# Design review: a minibinder against PsiB

The target is the conjugation system SOS inhibitor PsiB, from Enterobacteriaceae.

Target sequence: MKTEYTPEYLARMTAGDFEECREAGHEFRRDLTHAVMVMLSIPDSWVMNGEYNGEFGGLFPVQVRFAPLHGRFRFALCSPGEISDRWLLLLISADGRSVTCVRDCPQFEPEMFSAALRLAATLDDEGYNLCYILAILTGEGVV

Starting binder: SKKEELEKFREQADRLFEKADELYDRVEKGEIDEDLADDVENFKDQFQRAHDKFKKFVKSLQQ

A model of the two together, with the target as the first chain:
Amino acid sequence: MKTEYTPEYLARMTAGDFEECREAGHEFRRDLTHAVMVMLSIPDSWVMNGEYNGEFGGLFPVQVRFAPLHGRFRFALCSPGEISDRWLLLLISADGRSVTCVRDCPQFEPEMFSAALRLAATLDDEGYNLCYILAILTGEGVV
Amino acid sequence: SKKEELEKFREQADRLFEKADELYDRVEKGEIDEDLADDVENFKDQFQRAHDKFKKFVKSLQQ
């Protein structure tokens, strides 16, 4: 009669509610990633893939990949989180060994990010090497 | 604007996840009582309301 509200019962109720919140949290972050993707404008020939990693490492970037499959590089747009309090647009070489931050913004700037993606696509289509593309994207061109 | 609304929702989500971490820490420390149970239930309601508003925002982006 008096055992329904034991500390053990309350612990089970609380754990159940918390697990529901954890699952809803994953859904919220997936929806957030989707909203970011909807607000980006990329070339029609490109594929955009949003990723959310719910494990250690905290908050996770949206990744945007070039189409066709054999692109020389890809981008990752990383939202603020435990690693950085800024939005980071990263260009990643095909072998994954080179990672360059080409945009670094305190706020979500979809027009700026989209413009950088389209500029990179144009330069890639024209056959410029990756070093030149990076120089143009970062504004560290000719010295 | 739409990008400003996204930022507000992102910041709100971050605060809710921080609160969730605090509540989880209390559970792991064995600080489980009726006050914690109430706080978790209130958080669940707060989270649902925030997420519902965000879903409406996301739909508005697709129109």

All structures and outcomes here are computed predictions about the interface, and none has been checked by experiment.

## Central side chains of both helices

Round 1 makes F54Y in the binder's second helix, where Phe54 rests against target Phe28, Asp31 and Leu32. Compared with the starting design, the predicted effect is negative. The variant cannot be placed reliably on the target. The added hydroxyl may be costly to bury beside two hydrophobic side chains.

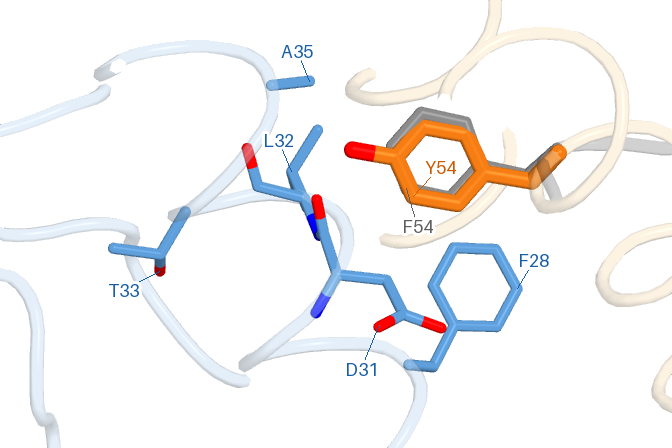
F54Y near target Phe28, Asp31 and Leu32, with the old side chain gray, the new one orange and target residues blue. Dashes in these pictures mark polar contacts in a single prediction; the text follows the consensus of the predictions, so the two can differ.

Round 2 tries R10M in the first helix, replacing an arginine that lies against target Leu32, Pro80 and Trp87. The predicted effect is strongly negative, and no dependable binding mode emerges. Methionine keeps a long chain, so the site probably values arginine's charge or its flat guanidinium group, a common partner for aromatic rings.

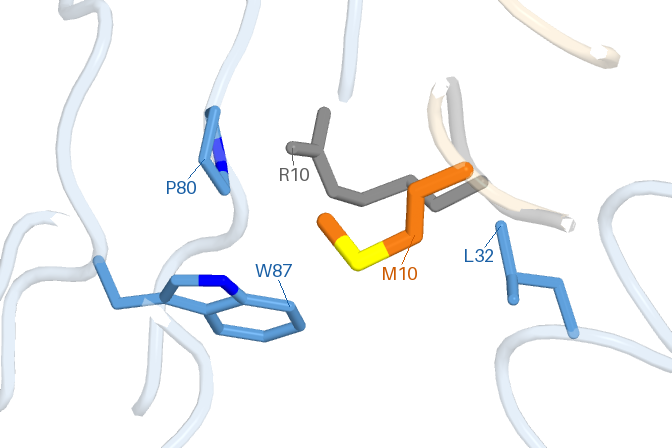
R10M, overlaid on the earlier pose, with target Leu32, Pro80 and Trp87.

In round 3, F17E changes a first-helix ring that meets target Gly25 and Arg29. This has a large negative predicted effect, leaving the binder's placement uncertain. Glutamate could in principle pair with the arginine, but covering the backbone exposed at the glycine seems to matter more.

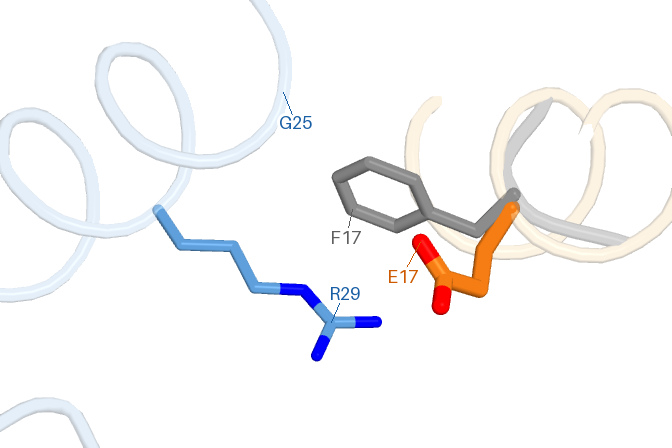
F17E, overlaid on the earlier pose, with target Gly25 and Arg29.

Round 4 applies F54H to the ring beside target Phe28, Asp31 and Leu32. The predicted effect is negative. Histidine keeps those neighbors, and binder Leu6 adds target Ala35, Val36 and Trp87, while binder Lys55 loses its salt bridge to target Glu27. A smaller, more polar ring likely fills the same space less well.

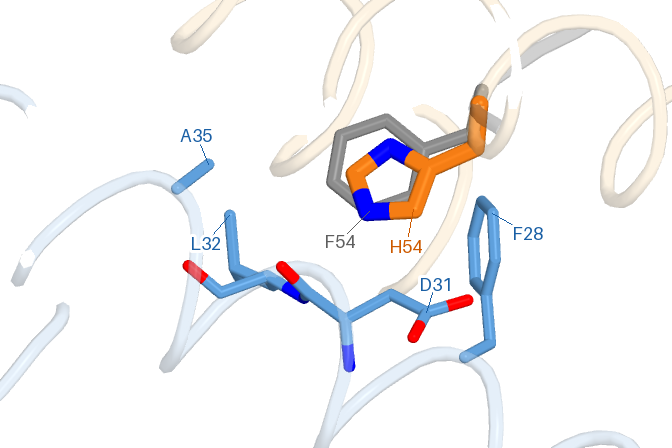
F54H among target Phe28, Asp31, Leu32 and Ala35.

## Around target Trp87 and Gly25

Round 5 makes E7A in the first helix. Binder Glu7 lies along target Gln107 and Phe108, hydrogen bonding to Trp87 and the Phe108 backbone. The prediction is negative, with no trustworthy pose. Alanine's side chain cannot form those bonds, which plausibly hold this end of the helix in position.

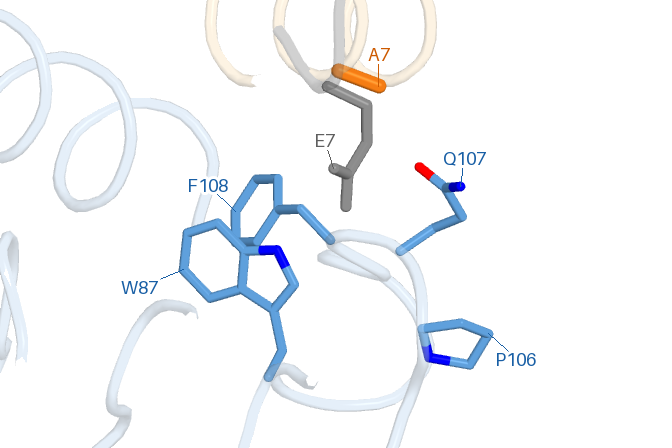
E7A beside target Trp87, Gln107 and Phe108.

Round 6 brings F47W to the second helix, where Phe47 covers target Ala24, Gly25 and Phe28. The predicted effect is neutral, so the starting design remains the running best. Tryptophan covers the same patch, suggesting room for a larger ring. Elsewhere, binder Asp14 gains a salt bridge to target Arg29, binder Lys55 loses its bridge to target Glu27, and binder Glu41 nears the like-charged target Asp17. These shifts may cancel.

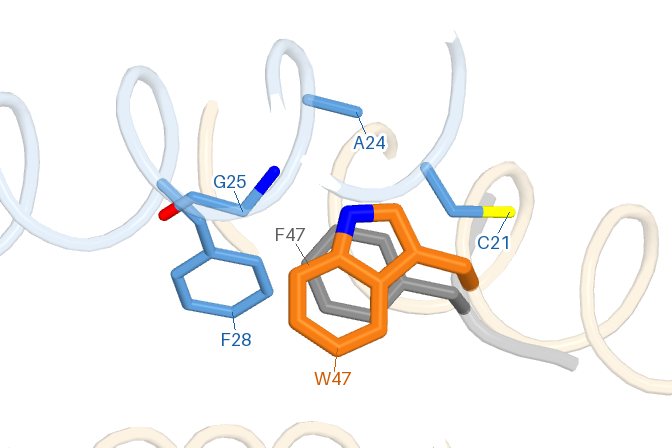
F47W over target Cys21, Ala24, Gly25 and Phe28.

## The margins of the interface

In round 7, A37K replaces a second-helix alanine that only grazes target Thr14. A strongly negative predicted effect follows, without a reliable complex. A long, charged side chain may crowd this edge, since light contact does not guarantee spare room.

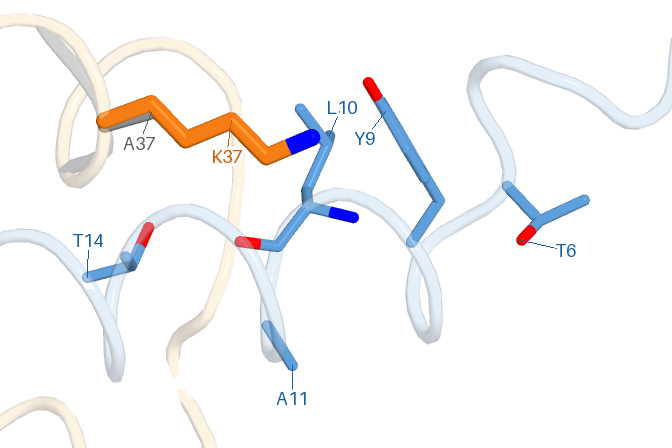
A37K, overlaid on the earlier pose, near target Tyr9, Leu10, Ala11 and Thr14.

Round 8 makes E11K, reversing a first-helix charge that has no consistent target contact. The predicted effect is positive, and the edit is carried forward in a new running best. Lys11 has no regular partner either, so contacts do not explain the gain. Longer-range attraction to the acidic target is one possibility.

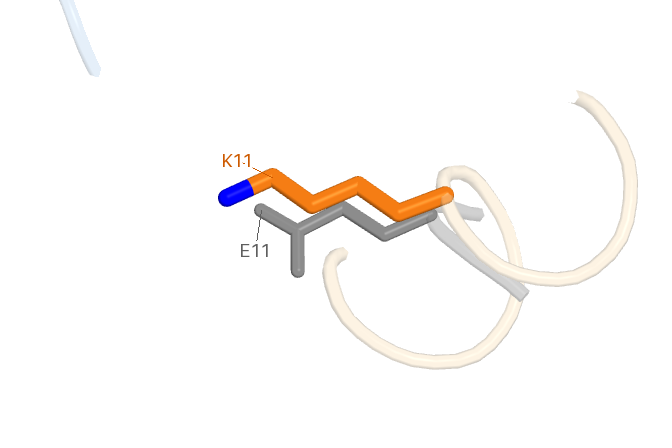
E11K, with no target residue close enough to draw.

Round 9 tries A50L in the second helix, where alanine brushes target Phe28. The predicted effect is strongly negative, and the running best keeps alanine. No convincing pose is found, so contacts cannot say why. The extra bulk may alter how the helices fit together in this particular sequence.

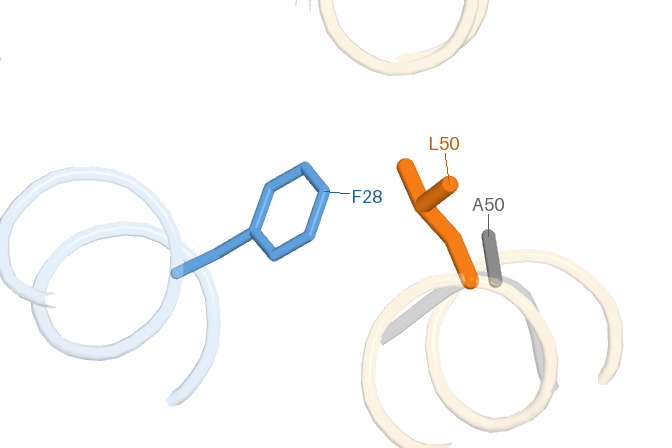
A50L, overlaid on the earlier pose, with target Phe28.

Round 10 makes V27F near the end of the first helix, where valine just reaches target Thr14 and Phe18. Here the predicted effect is positive, and V27F joins E11K in the running best. The new ring settles against target Ala11, Thr14, Ala15 and Phe18. It probably buries a largely nonpolar patch that valine is too short to cover.

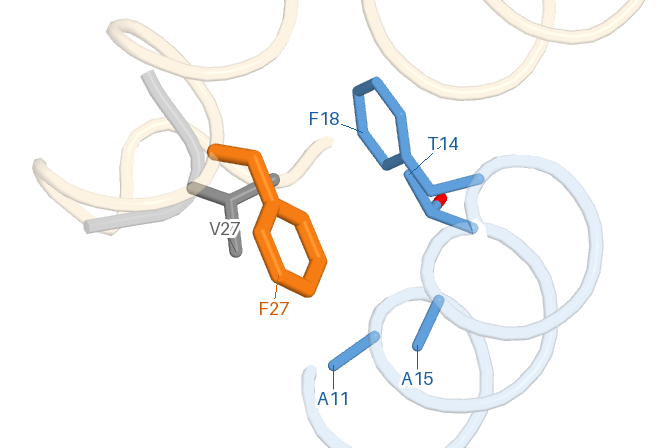
V27F with target Ala11, Thr14, Ala15 and Phe18.

## Target Trp87 and the helix carrying Phe28

Round 11 applies R10V to the arginine that now contacts target Pro80 and Trp87. The predicted effect is strongly negative, with the binding mode unresolved. Valine is short and a poor helix former, but methionine's similar result suggests that losing the guanidinium group is the shared problem.

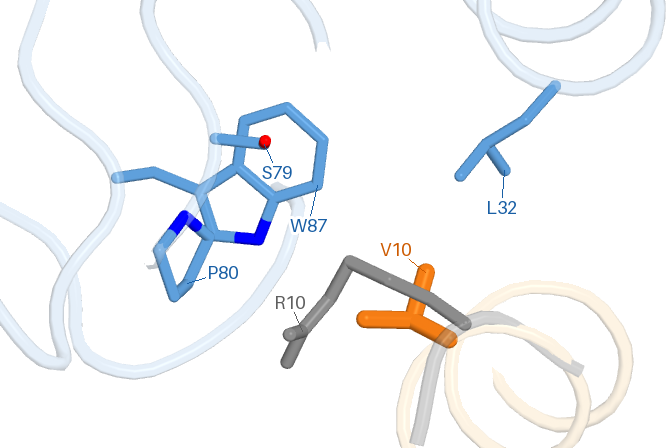
R10V, overlaid on the earlier pose, with target Leu32, Ser79, Pro80 and Trp87.

Round 12 makes F54H in the updated running best, whose Phe54 still meets target Phe28, Asp31 and Leu32. The prediction comes out negative. Histidine retains those contacts, binder Leu6 adds target Val36 and Trp87, and binder Val58 reaches target Asp31. Together with the tyrosine result, this points to a preference for a nonpolar ring that extra contacts nearby do not offset.

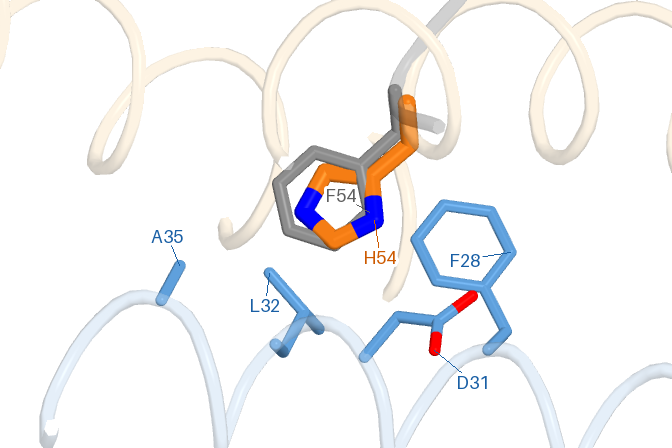
F54H beside target Phe28, Asp31, Leu32 and Ala35.

In round 13, V58T alters a second-helix valine that skims target Asp31, His34 and Ala35. The predicted effect is neutral, and valine stays. Threonine keeps only a light touch on Ala35. The two side chains have similar shapes, and this peripheral position apparently tolerates a hydroxyl.

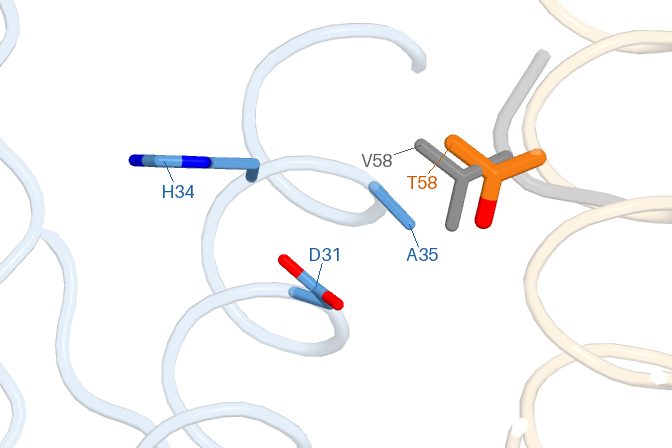
V58T near target Asp31, His34 and Ala35.

Round 14 tries F9Y on a first-helix ring in marginal contact with target Phe28. The prediction is essentially unchanged, so the edit is not kept. Tyrosine makes the same faint contact, and its hydroxyl likely stays clear of the interface.

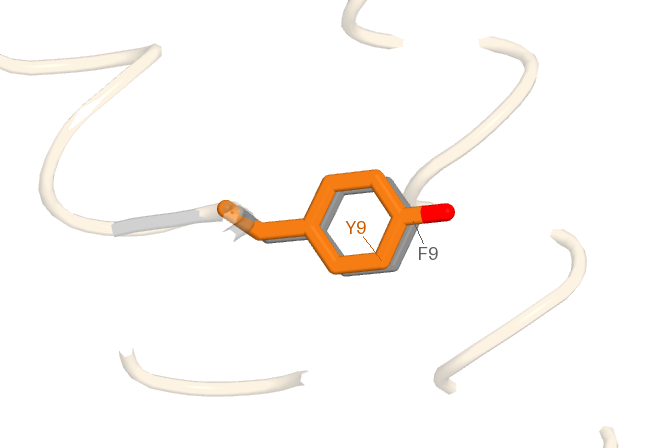
F9Y, with no target residue near enough to be shown.

Round 15 makes F47V at the ring spanning target Ala24, Gly25 and Phe28. The negative predicted effect is large, and the binder has no well-defined placement. Since tryptophan is tolerated here, the site seems to need a broad side chain that can reach these small target residues.

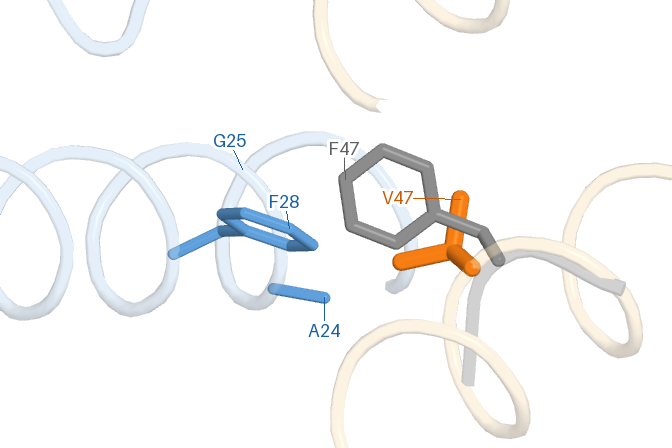
F47V, overlaid on the earlier pose, with target Ala24, Gly25 and Phe28.

Round 16 applies F17I, where the binder's ring now touches target Gly25, Arg29 and Phe56. The predicted effect is strongly negative, and no credible pose results. With both glutamate and isoleucine faring badly, hydrophobicity alone appears insufficient, and the ring's flat shape and reach probably matter.

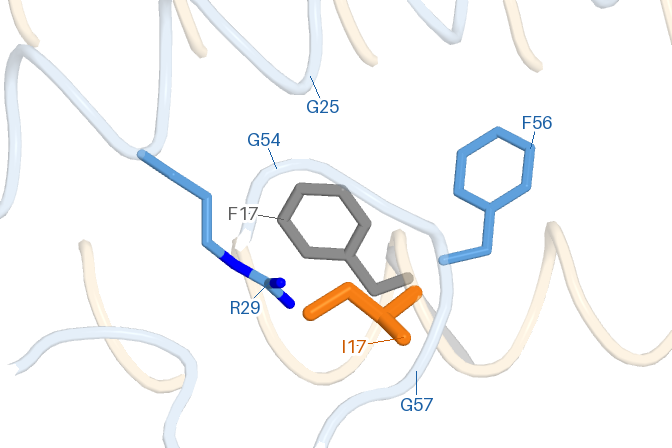
F17I, overlaid on the earlier pose, near target Gly25, Arg29 and Phe56.

## The binder's N-terminus and second helix

Round 17 makes K2M at the start of the first helix, where lysine lightly contacts target Met39. The predicted effect is neutral, and lysine is retained. Methionine makes the same glancing contact, suggesting that the charge is dispensable.

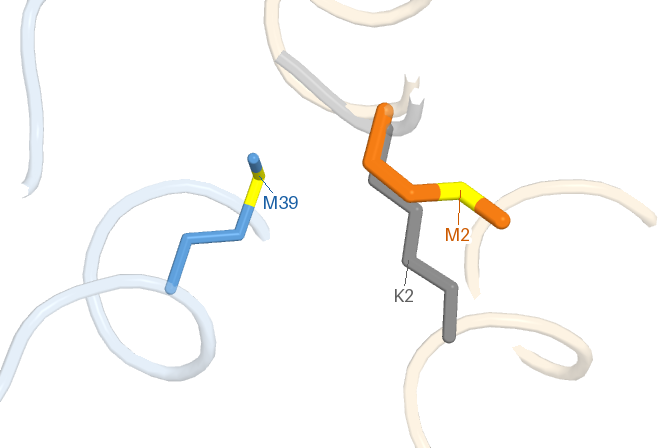
K2M beside target Met39.

Round 18 tries K2L on that same lysine at the edge of target Met39. The predicted effect is strongly negative, without a dependable pose. Because methionine is tolerated, leucine's branching is a likelier cause than the lost charge, though so faint a contact does not explain the size of the drop.

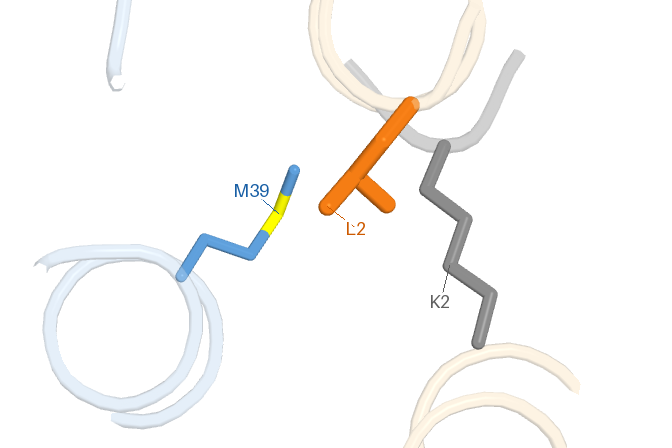
K2L, overlaid on the earlier pose, with target Met39.

Round 19 makes A50L in the running best, where Ala50 still brushes target Phe28. The predicted effect is positive, and the edit is kept. Leu50 has no persistent target contact. Binder Leu36 gains contact with target Thr14 as binder Val40 loses it, and the salt bridge from binder Lys55 to target Glu27 disappears. These changes do not clearly explain the gain. The only sequence difference from round 9 is V27F, so leucine's effect appears to depend on binder Phe27, perhaps through how the helices sit together.

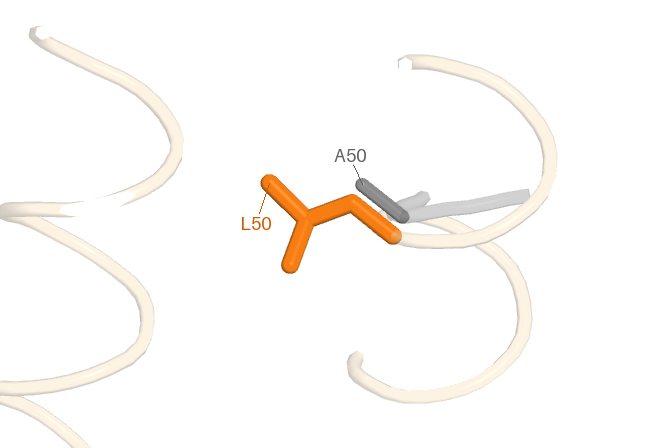
A50L, with no target residue within drawing range.

## The whole interface

The best design overall carries E11K, V27F and A50L, whose combined predicted effect relative to the start is strongly positive. Its interface is modelled with confidence.

Final binder: SKKEELEKFRKQADRLFEKADELYDRFEKGEIDEDLADDVENFKDQFQRLHDKFKKFVKSLQQ

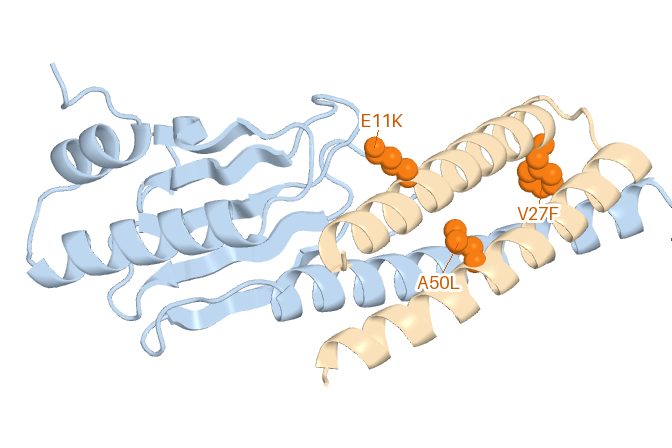
The final complex, with the target pale blue, the binder pale orange and side chains that differ from the start as orange spheres.

The predictions favor an aromatic core against the target's stretch from Ala24 to Leu32: phenylalanine at binder positions 17 and 54, and phenylalanine or tryptophan at 47. At one end, they favor binder Glu7 for hydrogen bonds to target Trp87 and the Phe108 backbone, and binder Arg10 against target Pro80 and Trp87. At the other, binder Phe27 extends coverage over target Thr14, Ala15 and Phe18. Binder Lys11 and Leu50 help without steady target contact, the leucine only in the design that has Phe27.

The predictions disfavor non-aromatic replacements at binder positions 17 and 47, more polar rings at 54, and nonpolar substitutes for Glu7 or Arg10. The margins accept Met2, Tyr9 and Thr58 without gain, but Leu2 and Lys37 are best avoided, even though both positions scarcely reach the target.